An antibody Fv against a DUF6898 domain-containing protein

The starting design is an antibody Fv whose heavy chain (HC) lies along the strands of a DUF6898 domain-containing protein from Alphaproteobacteria, while its light chain (LC) meets a helix. Every structure and outcome here is computed, and nothing is measured in a lab.

Target sequence: MAVGKGEYIIEFVPVGNSMKVSVFDTETLTEVSIVGPVKASRLDLQKTAIQKMHYVLEKNKAEKIRAAQREPNKKRGIIV

Starting design: VH: QVQLQESGPGLVKPSQTLSLTCSFSGFSVSSYLLSAGWIRQPSGKGLEWLAYISVSDYTEYNPSLKSRLTISKDTSKNQVSLKITSVTAADTAVYFCARINTNNFDYWGQGTLVTVSS VL: DIQMTQSTSSLSASVGDRVTITCRASQRINGDLAWYQQKPGKAVKLLIYYASTLQSGVPSRFSGSGSGTDYTLTISSLQQEDFATYFCQQEYDYPYTFGQGTKLEIK

In silico complex, binder last:
């Protein structure tokens, strides 16, 4: 359970013989979803969905760092 | 911390429509992350789930009551509402709203009593 | 509908006792079961979900177990504030249904 900076809201929506599991991160407003069998363990589906959320959140942090390195803070470029 | 508060009419006459509102406060989530269910408890009796609306606007209703129930959200007001049409004395109960997370009710309001009487 | 049965409607125990409350489902529910605590005049509290996962902020003296159709809530050392009615709820299928409740009275 990822609880450090905010909470996750998790919902299960059946779609035919599948279950769509969505995780919403309240801090970043990031949403991820997975699809699994409708009869699969909901605890297992939740764990998989949360693992995907952790991956996406770490990927987004890495992209922000790379973007900042390509465009350095210009307000600090000239100090005399 | 999440806080929920029910608001209702107190007294409703038979055959009328019962309207209930659940107001959310005390948390920093965006209003589009709003989800809730409604549960009622007749005096001295058990809990009966009525309806739920998810963050993604998925809805479910207790099938024994489905034809009389409508759940909706007003995200601009952080509110979830329930309407019950054609009420009878059997609809007299304390009505609770609760947030749904992982198919269970993790935060509840304190409840509001609705009496259906002539 | 899945019926949830709490065979004991009322239970008396003393502070410090180990208390077990049982709940039976009318069919297998895959461990999708929650436990709630209700006190008069107070908001209902979620204690346990997925049969055995402790909700954040709930004292560790509360635990849940079970599988299939038979589930239990255990309070390992009863405290004065644990006087309440306890409900199970299946979270497996619609309509969500609750047990009738077990009122825990402290001697």
């Amino acid at each position: 359970m990822a609880v450090g900076k905010g909470e996750y809201i998790i919902e299960f929506v059946p779609v035919g013989n599948s279950m769509k599991v969505s995780v919403f991160d309240t801090e970043t407003l990031t949403e991820v979803s997975i699809v699994g069998p409708v009869k699969a363990s909901r605890l297992d589906l939740q764990k998989t969905a949360i693992q995907k959320m952790h991956y996406v959140l770490e990927k987004n942090k890495a992209e922000k760092i790379r973007a900042a390195q390509r465009e350095p803070n210009k307000k600090r470029g000239i100090i005399v | 911390q999440v806080q929920l508060q029910e608001s209702g009419p107190g007294l409703v006459k038979p055959s009328q429509t019962l309207s209930l509102t659940c107001s959310f406060s005390g948390f920093s989530v965006s209003s589009y992350l709003l989800s809730a269910g409604w549960i009622r408890q007749p005096s001295g009796k058990g809990l009966e789930w009525l309806a739920y609306i998810s963050v993604s606007d998925y809805t479910e209703y207790n099938p024994s009551l489905k034809s009389r129930l409508t759940i909706s959200k007003d995200t601009s007001k952080n509110q979830v509402s329930l309407k019950i049409t054609s009420v009878t004395a059997a609809d007299t109960a304390v009505y609770f709203c609760a947030r749904i997370n992982t198919n269970n009710f993790d935060y509840w309001g304190q409840g509001t009593l609705v009496t259906v009487s002539s | 509908d899945i019926q949830m049965t709490q065979s004991t409607s009322s239970l008396s125990a003393s502070v410090g006792d180990r208390v077990t409350i049982t709940c039976r489902a009318s069919q297998r529910i895959n461990g999708d079961l929650a436990w709630y605590q209700q006190k008069p005049g107070k908001a209902v509290k979620l204690l346990i979900y997925y049969a055995s996962t402790l909700q954040s902020g709930v004292p560790s003296r509360f635990s849940g177990s079970g599988s299939g159709t038979d589930y239990t809530l255990t309070i390992s050392s009863l405290q004065q504030e644990d006087f309440a009615t306890y409900f199970c709820q299946q979270e497996y299928d619609y309509p969500y249904t609750f047990g009738q409740g077990t009122k825990l009275e402290i001697k």

Numbering runs sequentially along each chain and follows no antibody scheme. In CDR-H3, HC R99 pairs with target E7, while HC N101 and T102 hydrogen-bond to the target's backbone. CDR-H2 holds target E11, and HC L33 rests against target I9, F24, T26 and L29. At the helix, LC Y50 covers target R42, L43 and Q46, and LC E91 and Y92 make backbone hydrogen bonds to target R42. This design is the current lead as the rounds begin.

Q: In CDR-H2, HC V55 touches target F24 and makes a backbone hydrogen bond to target E11. Is complex formation predicted to be favoured or disfavoured by HC V55H?

A: Strongly disfavoured. The variant cannot be placed reliably on the target. A larger, polar ring probably fits poorly where valine meets the phenylalanine.

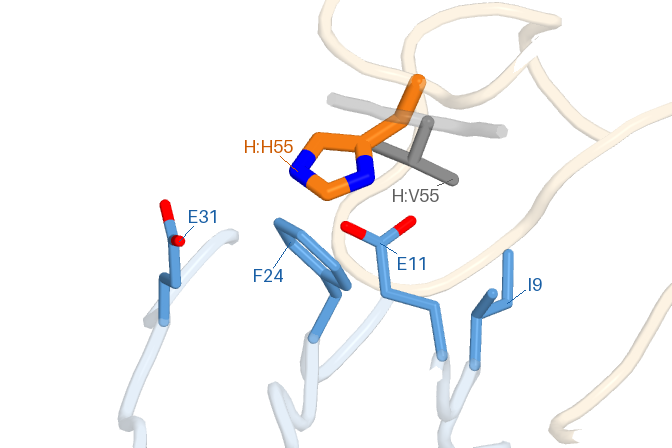
HC V55H near target I9, E11, F24 and E31, with the old side chain in gray, the new in orange and target residues in blue. These views use one predicted model apiece and draw its polar contacts as dashes; a bond that most other predictions lack is treated as absent in the text.

Q: HC R99 forms a salt bridge with target E7. Would the HC R99H variant be expected to outcompete the current lead for the target?

A: No, it is predicted to lose by a wide margin. No dependable pose emerges. Histidine is shorter and mostly uncharged, so it probably cannot maintain the salt bridge.

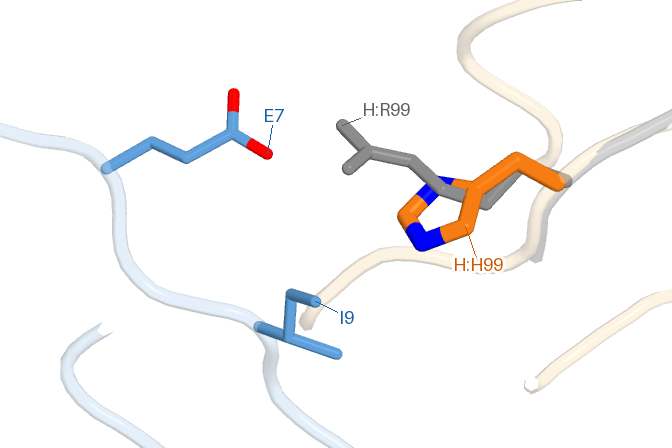
HC R99H beside target E7 and I9.

Q: HC S54 and V55 hydrogen-bond to target E11, HC Y58 lies against target V13 and P14, and HC T102 pairs with target I10. Does modelled binding survive HC S54D, V55L, Y58I and T102V intact?

A: No, it weakens sharply in the prediction, and the pose becomes uncertain. Aspartate may repel target E11, but this round cannot separate the four changes.

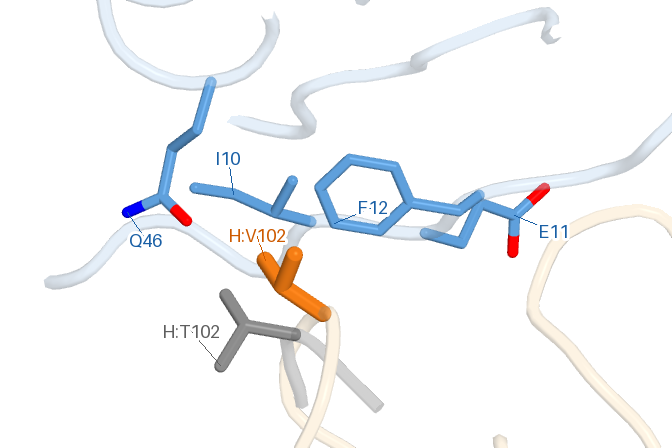
HC T102V with target I10, E11, F12 and Q46.

Q: HC V29 in CDR-H1 grazes target T26, HC S56 bonds to target E11, HC Y58 covers target V13 and P14, and HC N101 bonds to the backbone of target Y8 and I10. Do HC V29Q, S56Y, Y58A and N101H together render the binder less effective in the prediction?

A: Yes, it is predicted to be far less effective, with no trustworthy pose. Replacing small hydrogen-bonding side chains with rings may disrupt the fit along the strand, though no single change can be blamed.

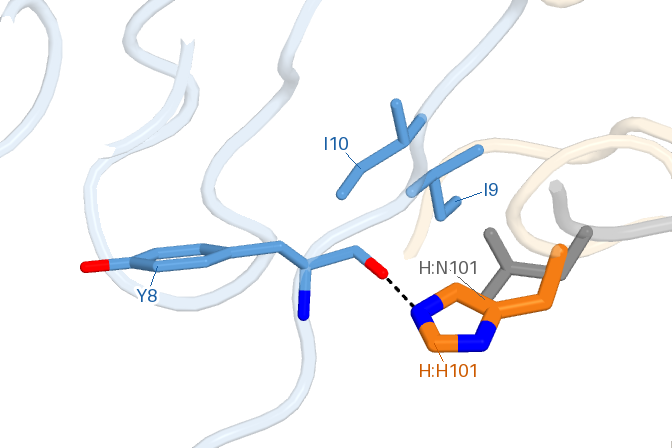
HC N101H with target Y8, I9 and I10.

Q: In CDR-L3, LC E91 makes a backbone hydrogen bond to target R42. True or false: the LC E91S variant is predicted to outperform the current lead in binding the target.

A: True, it is predicted to outperform it, and it becomes the current lead. LC S91 keeps the same backbone bond, so the contacts do not explain the gain. A small neutral side chain may be easier to accommodate than a charged one.

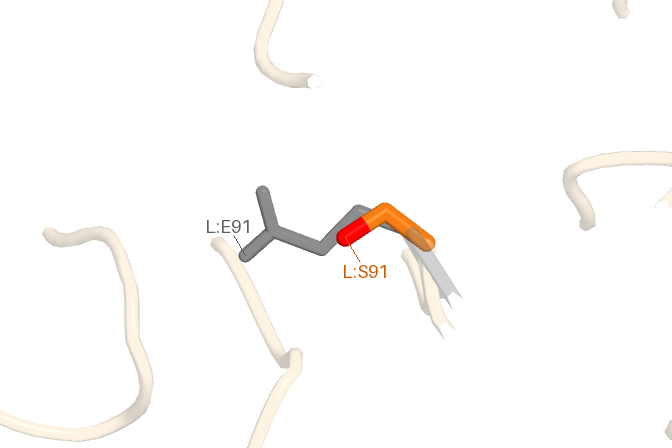
LC E91S, with no target residue near enough to be drawn.

Q: HC T102 pairs backbone to backbone with target I10 and also leans on that residue. What's the verdict on HC T102S?

A: Favourable: predicted binding improves, and the change joins LC E91S in the current lead. Serine keeps the backbone pairing, gives up the packing and gains a hydrogen bond to target Q46. Losing the methyl group may free the hydroxyl to turn toward the helix.

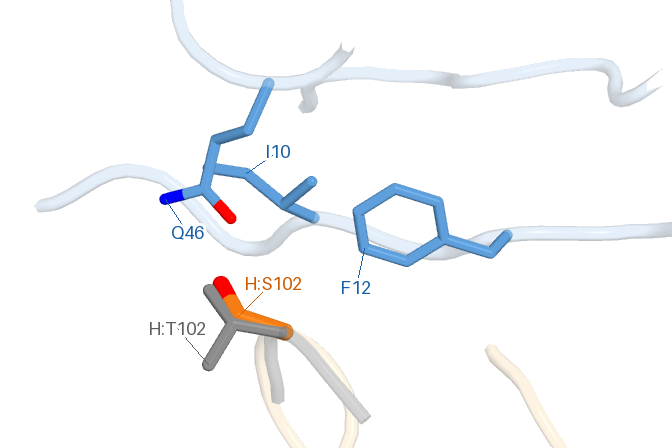
HC T102S among target I10, F12 and Q46.

Q: HC N101 hydrogen-bonds to the backbone of target Y8 and I10 and touches target I9. Is modelled complex formation favoured or disfavoured by HC N101Y?

A: Strongly disfavoured in the prediction. Tyrosine rests on target I10 without those hydrogen bonds. Elsewhere, LC D32 gains contact with target R42, and HC S54 loses its packing against target E11. The strand's exposed backbone probably needs a compact amide partner, which a bulky ring cannot replace.

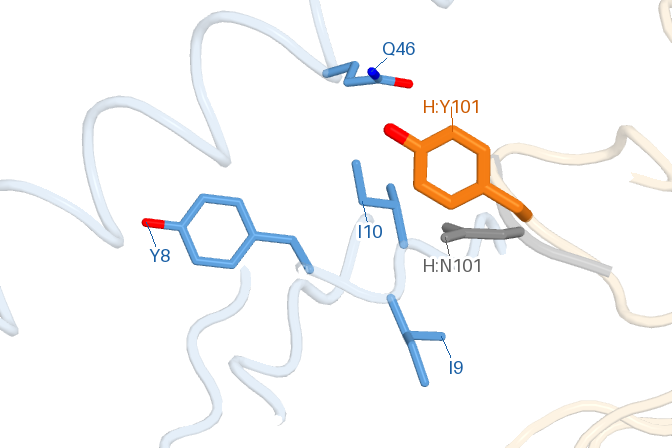
HC N101Y with target Y8, I9, I10 and Q46.

Q: In CDR-H2, HC Y58 spans target V13 and P14. Would the HC Y58I variant be expected to outcompete the current lead?

A: No, it is predicted to lose heavily. Isoleucine reaches only target V13, and HC S54 no longer nestles against target E11. Tyrosine's broad aromatic face probably suits the proline ring in a way that a short, branched side chain does not.

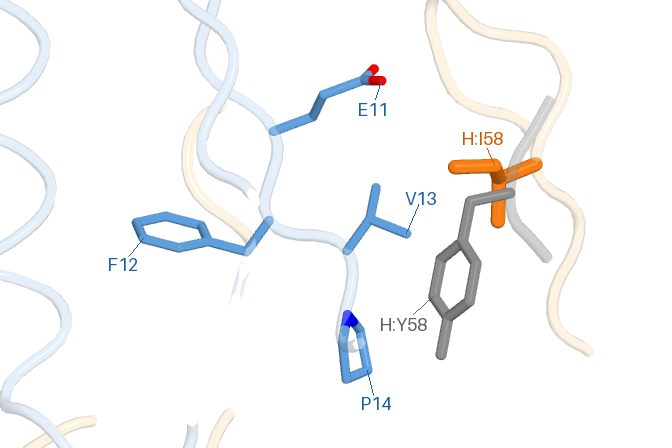
HC Y58I alongside target E11, F12, V13 and P14.

Q: HC S102 bonds to the backbone of target I10 and to target Q46. Does modelled binding survive HC S102N intact?

A: No, it is predicted to weaken. Asparagine keeps both bonds and adds packing against target I10, so the contacts offer no clear explanation. Both threonine and asparagine trail serine, which suggests that space is tight.

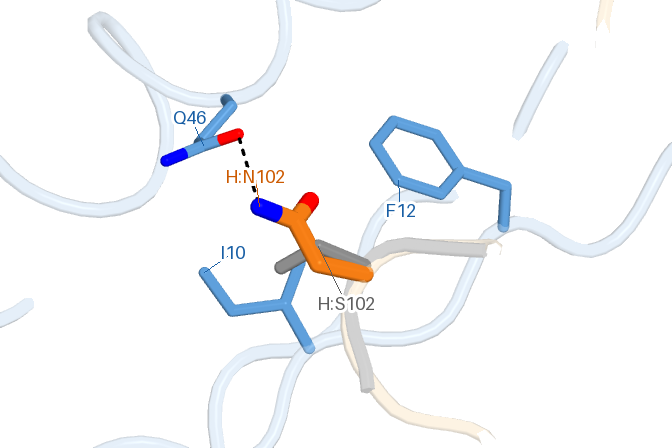
HC S102N among target I10, F12 and Q46.

Q: HC Y58 covers target V13 and P14, and LC D32 in CDR-L1 brushes target R42. HC Y32 in CDR-H1 and LC S52 in CDR-L2 make no lasting contact. Do HC Y32R and Y58H with LC D32V and S52D render the modelled binder less effective?

A: Yes, it is predicted to be less effective. HC H58 touches only target V13, LC V32 settles against target R42, and the other two remain unengaged. Losing contact with target P14 is a plausible cause, as with isoleucine, but this round does not isolate it.

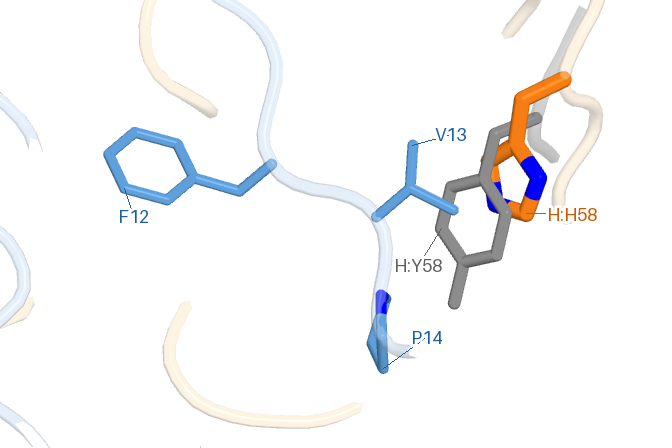
HC Y58H near target F12, V13 and P14.

Q: HC Y32 has no consistent partner on the target. True or false: HC Y32R alone is predicted to outperform the current lead in binding.

A: False, the two are predicted to roughly tie, and the change is not kept. Arginine reaches target L29 with no evident benefit. This suggests that the previous round's loss involves its other changes.

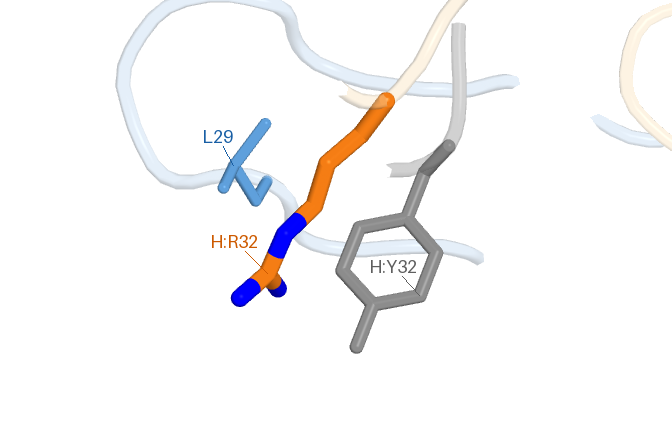
HC Y32R beside target L29.

Q: In the current lead, HC L33 in CDR-H1 touches target F24, T26 and L29, and HC I100 in CDR-H3 skims target I9. HC T59 in CDR-H2 and LC Y96 in CDR-L3 have no regular contact. What's the verdict on HC L33I, T59I and I100V with LC Y96W?

A: Favourable: predicted binding improves, and all four enter the current lead. HC I33 keeps leucine's contacts and adds target I9, which leucine also reaches in the starting design. HC V100 still only skims target I9, and the other two stay out of steady contact. A snugger hydrophobic fit or better-supported loops could be responsible, so the credit belongs to the group.

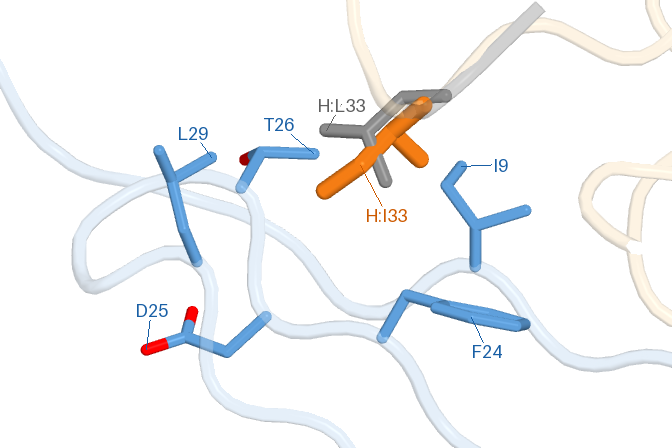
HC L33I with target I9, F24, D25, T26 and L29.

Q: HC R99 now lies against target I9 as well as forming its salt bridge with target E7. Is complex formation predicted to be favoured or disfavoured by HC R99L?

A: Strongly disfavoured, with no reliable placement on the target. Leucine could offer hydrophobic contact but carries no charge, so packing alone appears insufficient here.

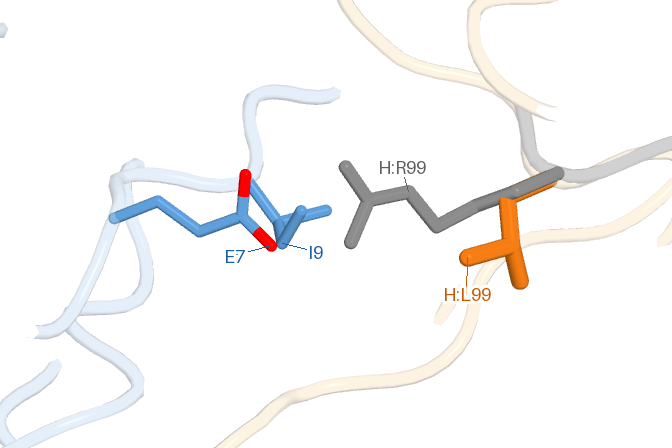
HC R99L beside target E7 and I9.

Q: With HC R99 engaging target E7 and I9, would the HC R99N variant be expected to outcompete the current lead?

A: No, it is predicted to fall far behind. Asparagine finds no stable partner, the binder shifts, and LC S91 loses its backbone bond to target R42. Taken with histidine and leucine, this suggests that arginine's length and charge help anchor the whole Fv.

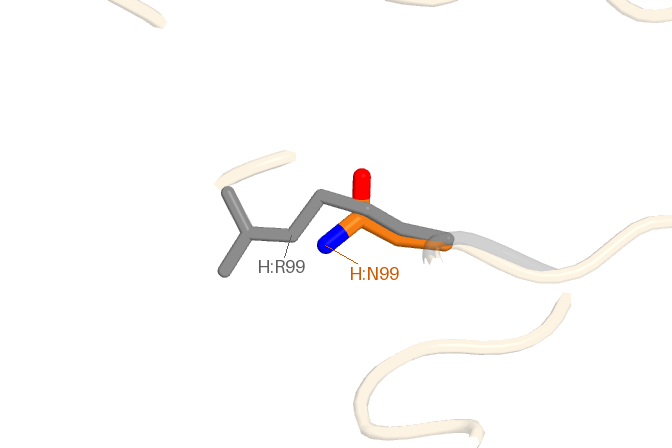
HC R99N, with no target residue near enough to be drawn.

Q: HC F27 in CDR-H1 grazes target G4, and HC N103 in CDR-H3 brushes target F12 and R42. HC N101 bonds to the backbone of target Y8 and I10, and LC S91 bonds to target R42. Does modelled binding survive HC F27L, N101D and N103G with LC S91E intact?

A: No, it is predicted to weaken greatly, and no convincing pose remains. Aspartate lacks asparagine's side-chain hydrogen-bond donor, glycine may loosen the loop, and LC S91E reverses an earlier gain. Any of the four changes may contribute.

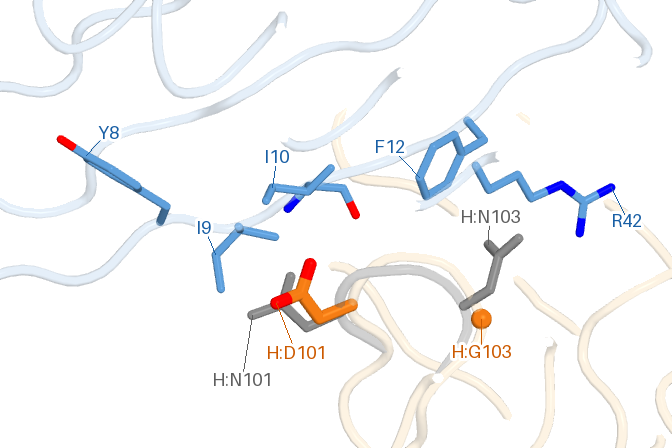
HC N101D and N103G with target Y8, I9, I10, F12 and R42.

The best design overall carries HC L33I, T59I, I100V and T102S with LC E91S and Y96W. It is predicted to bind far better than the start, with a confidently modelled interface.

Final design: VH: QVQLQESGPGLVKPSQTLSLTCSFSGFSVSSYILSAGWIRQPSGKGLEWLAYISVSDYIEYNPSLKSRLTISKDTSKNQVSLKITSVTAADTAVYFCARVNSNNFDYWGQGTLVTVSS VL: DIQMTQSTSSLSASVGDRVTITCRASQRINGDLAWYQQKPGKAVKLLIYYASTLQSGVPSRFSGSGSGTDYTLTISSLQQEDFATYFCQQSYDYPWTFGQGTKLEIK

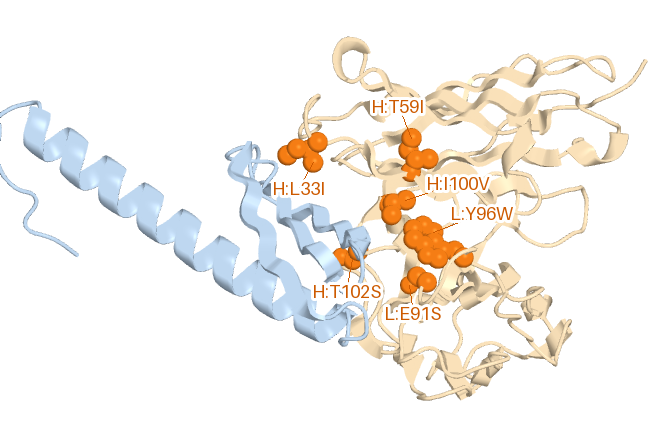
The final complex, with the target in pale blue, the binder in pale orange and the side chains that differ from the start as orange spheres.

The predictions favour a binder that meets the target's strand with well-placed polar groups. These are a long, positive arginine at HC 99 for target E7, an asparagine at HC 101 for the backbone of target Y8 and I10, and a small serine at HC 102 linking target I10 and Q46. HC S54, V55 and S56 hold target E11, although the two serines are never varied alone. Around these, the favoured packing comes from tyrosine at HC 58 over target V13 and P14, and from aliphatic side chains at HC 33 and 55 against target F24.

At the helix, the predictions favour serine over glutamate at LC 91, in a design where LC Y50 covers target R42, L43 and Q46 and LC D32 forms a salt bridge with target R42. They argue against replacing HC R99, putting rings at HC 55 or 101, shrinking HC Y58, or enlarging HC S102.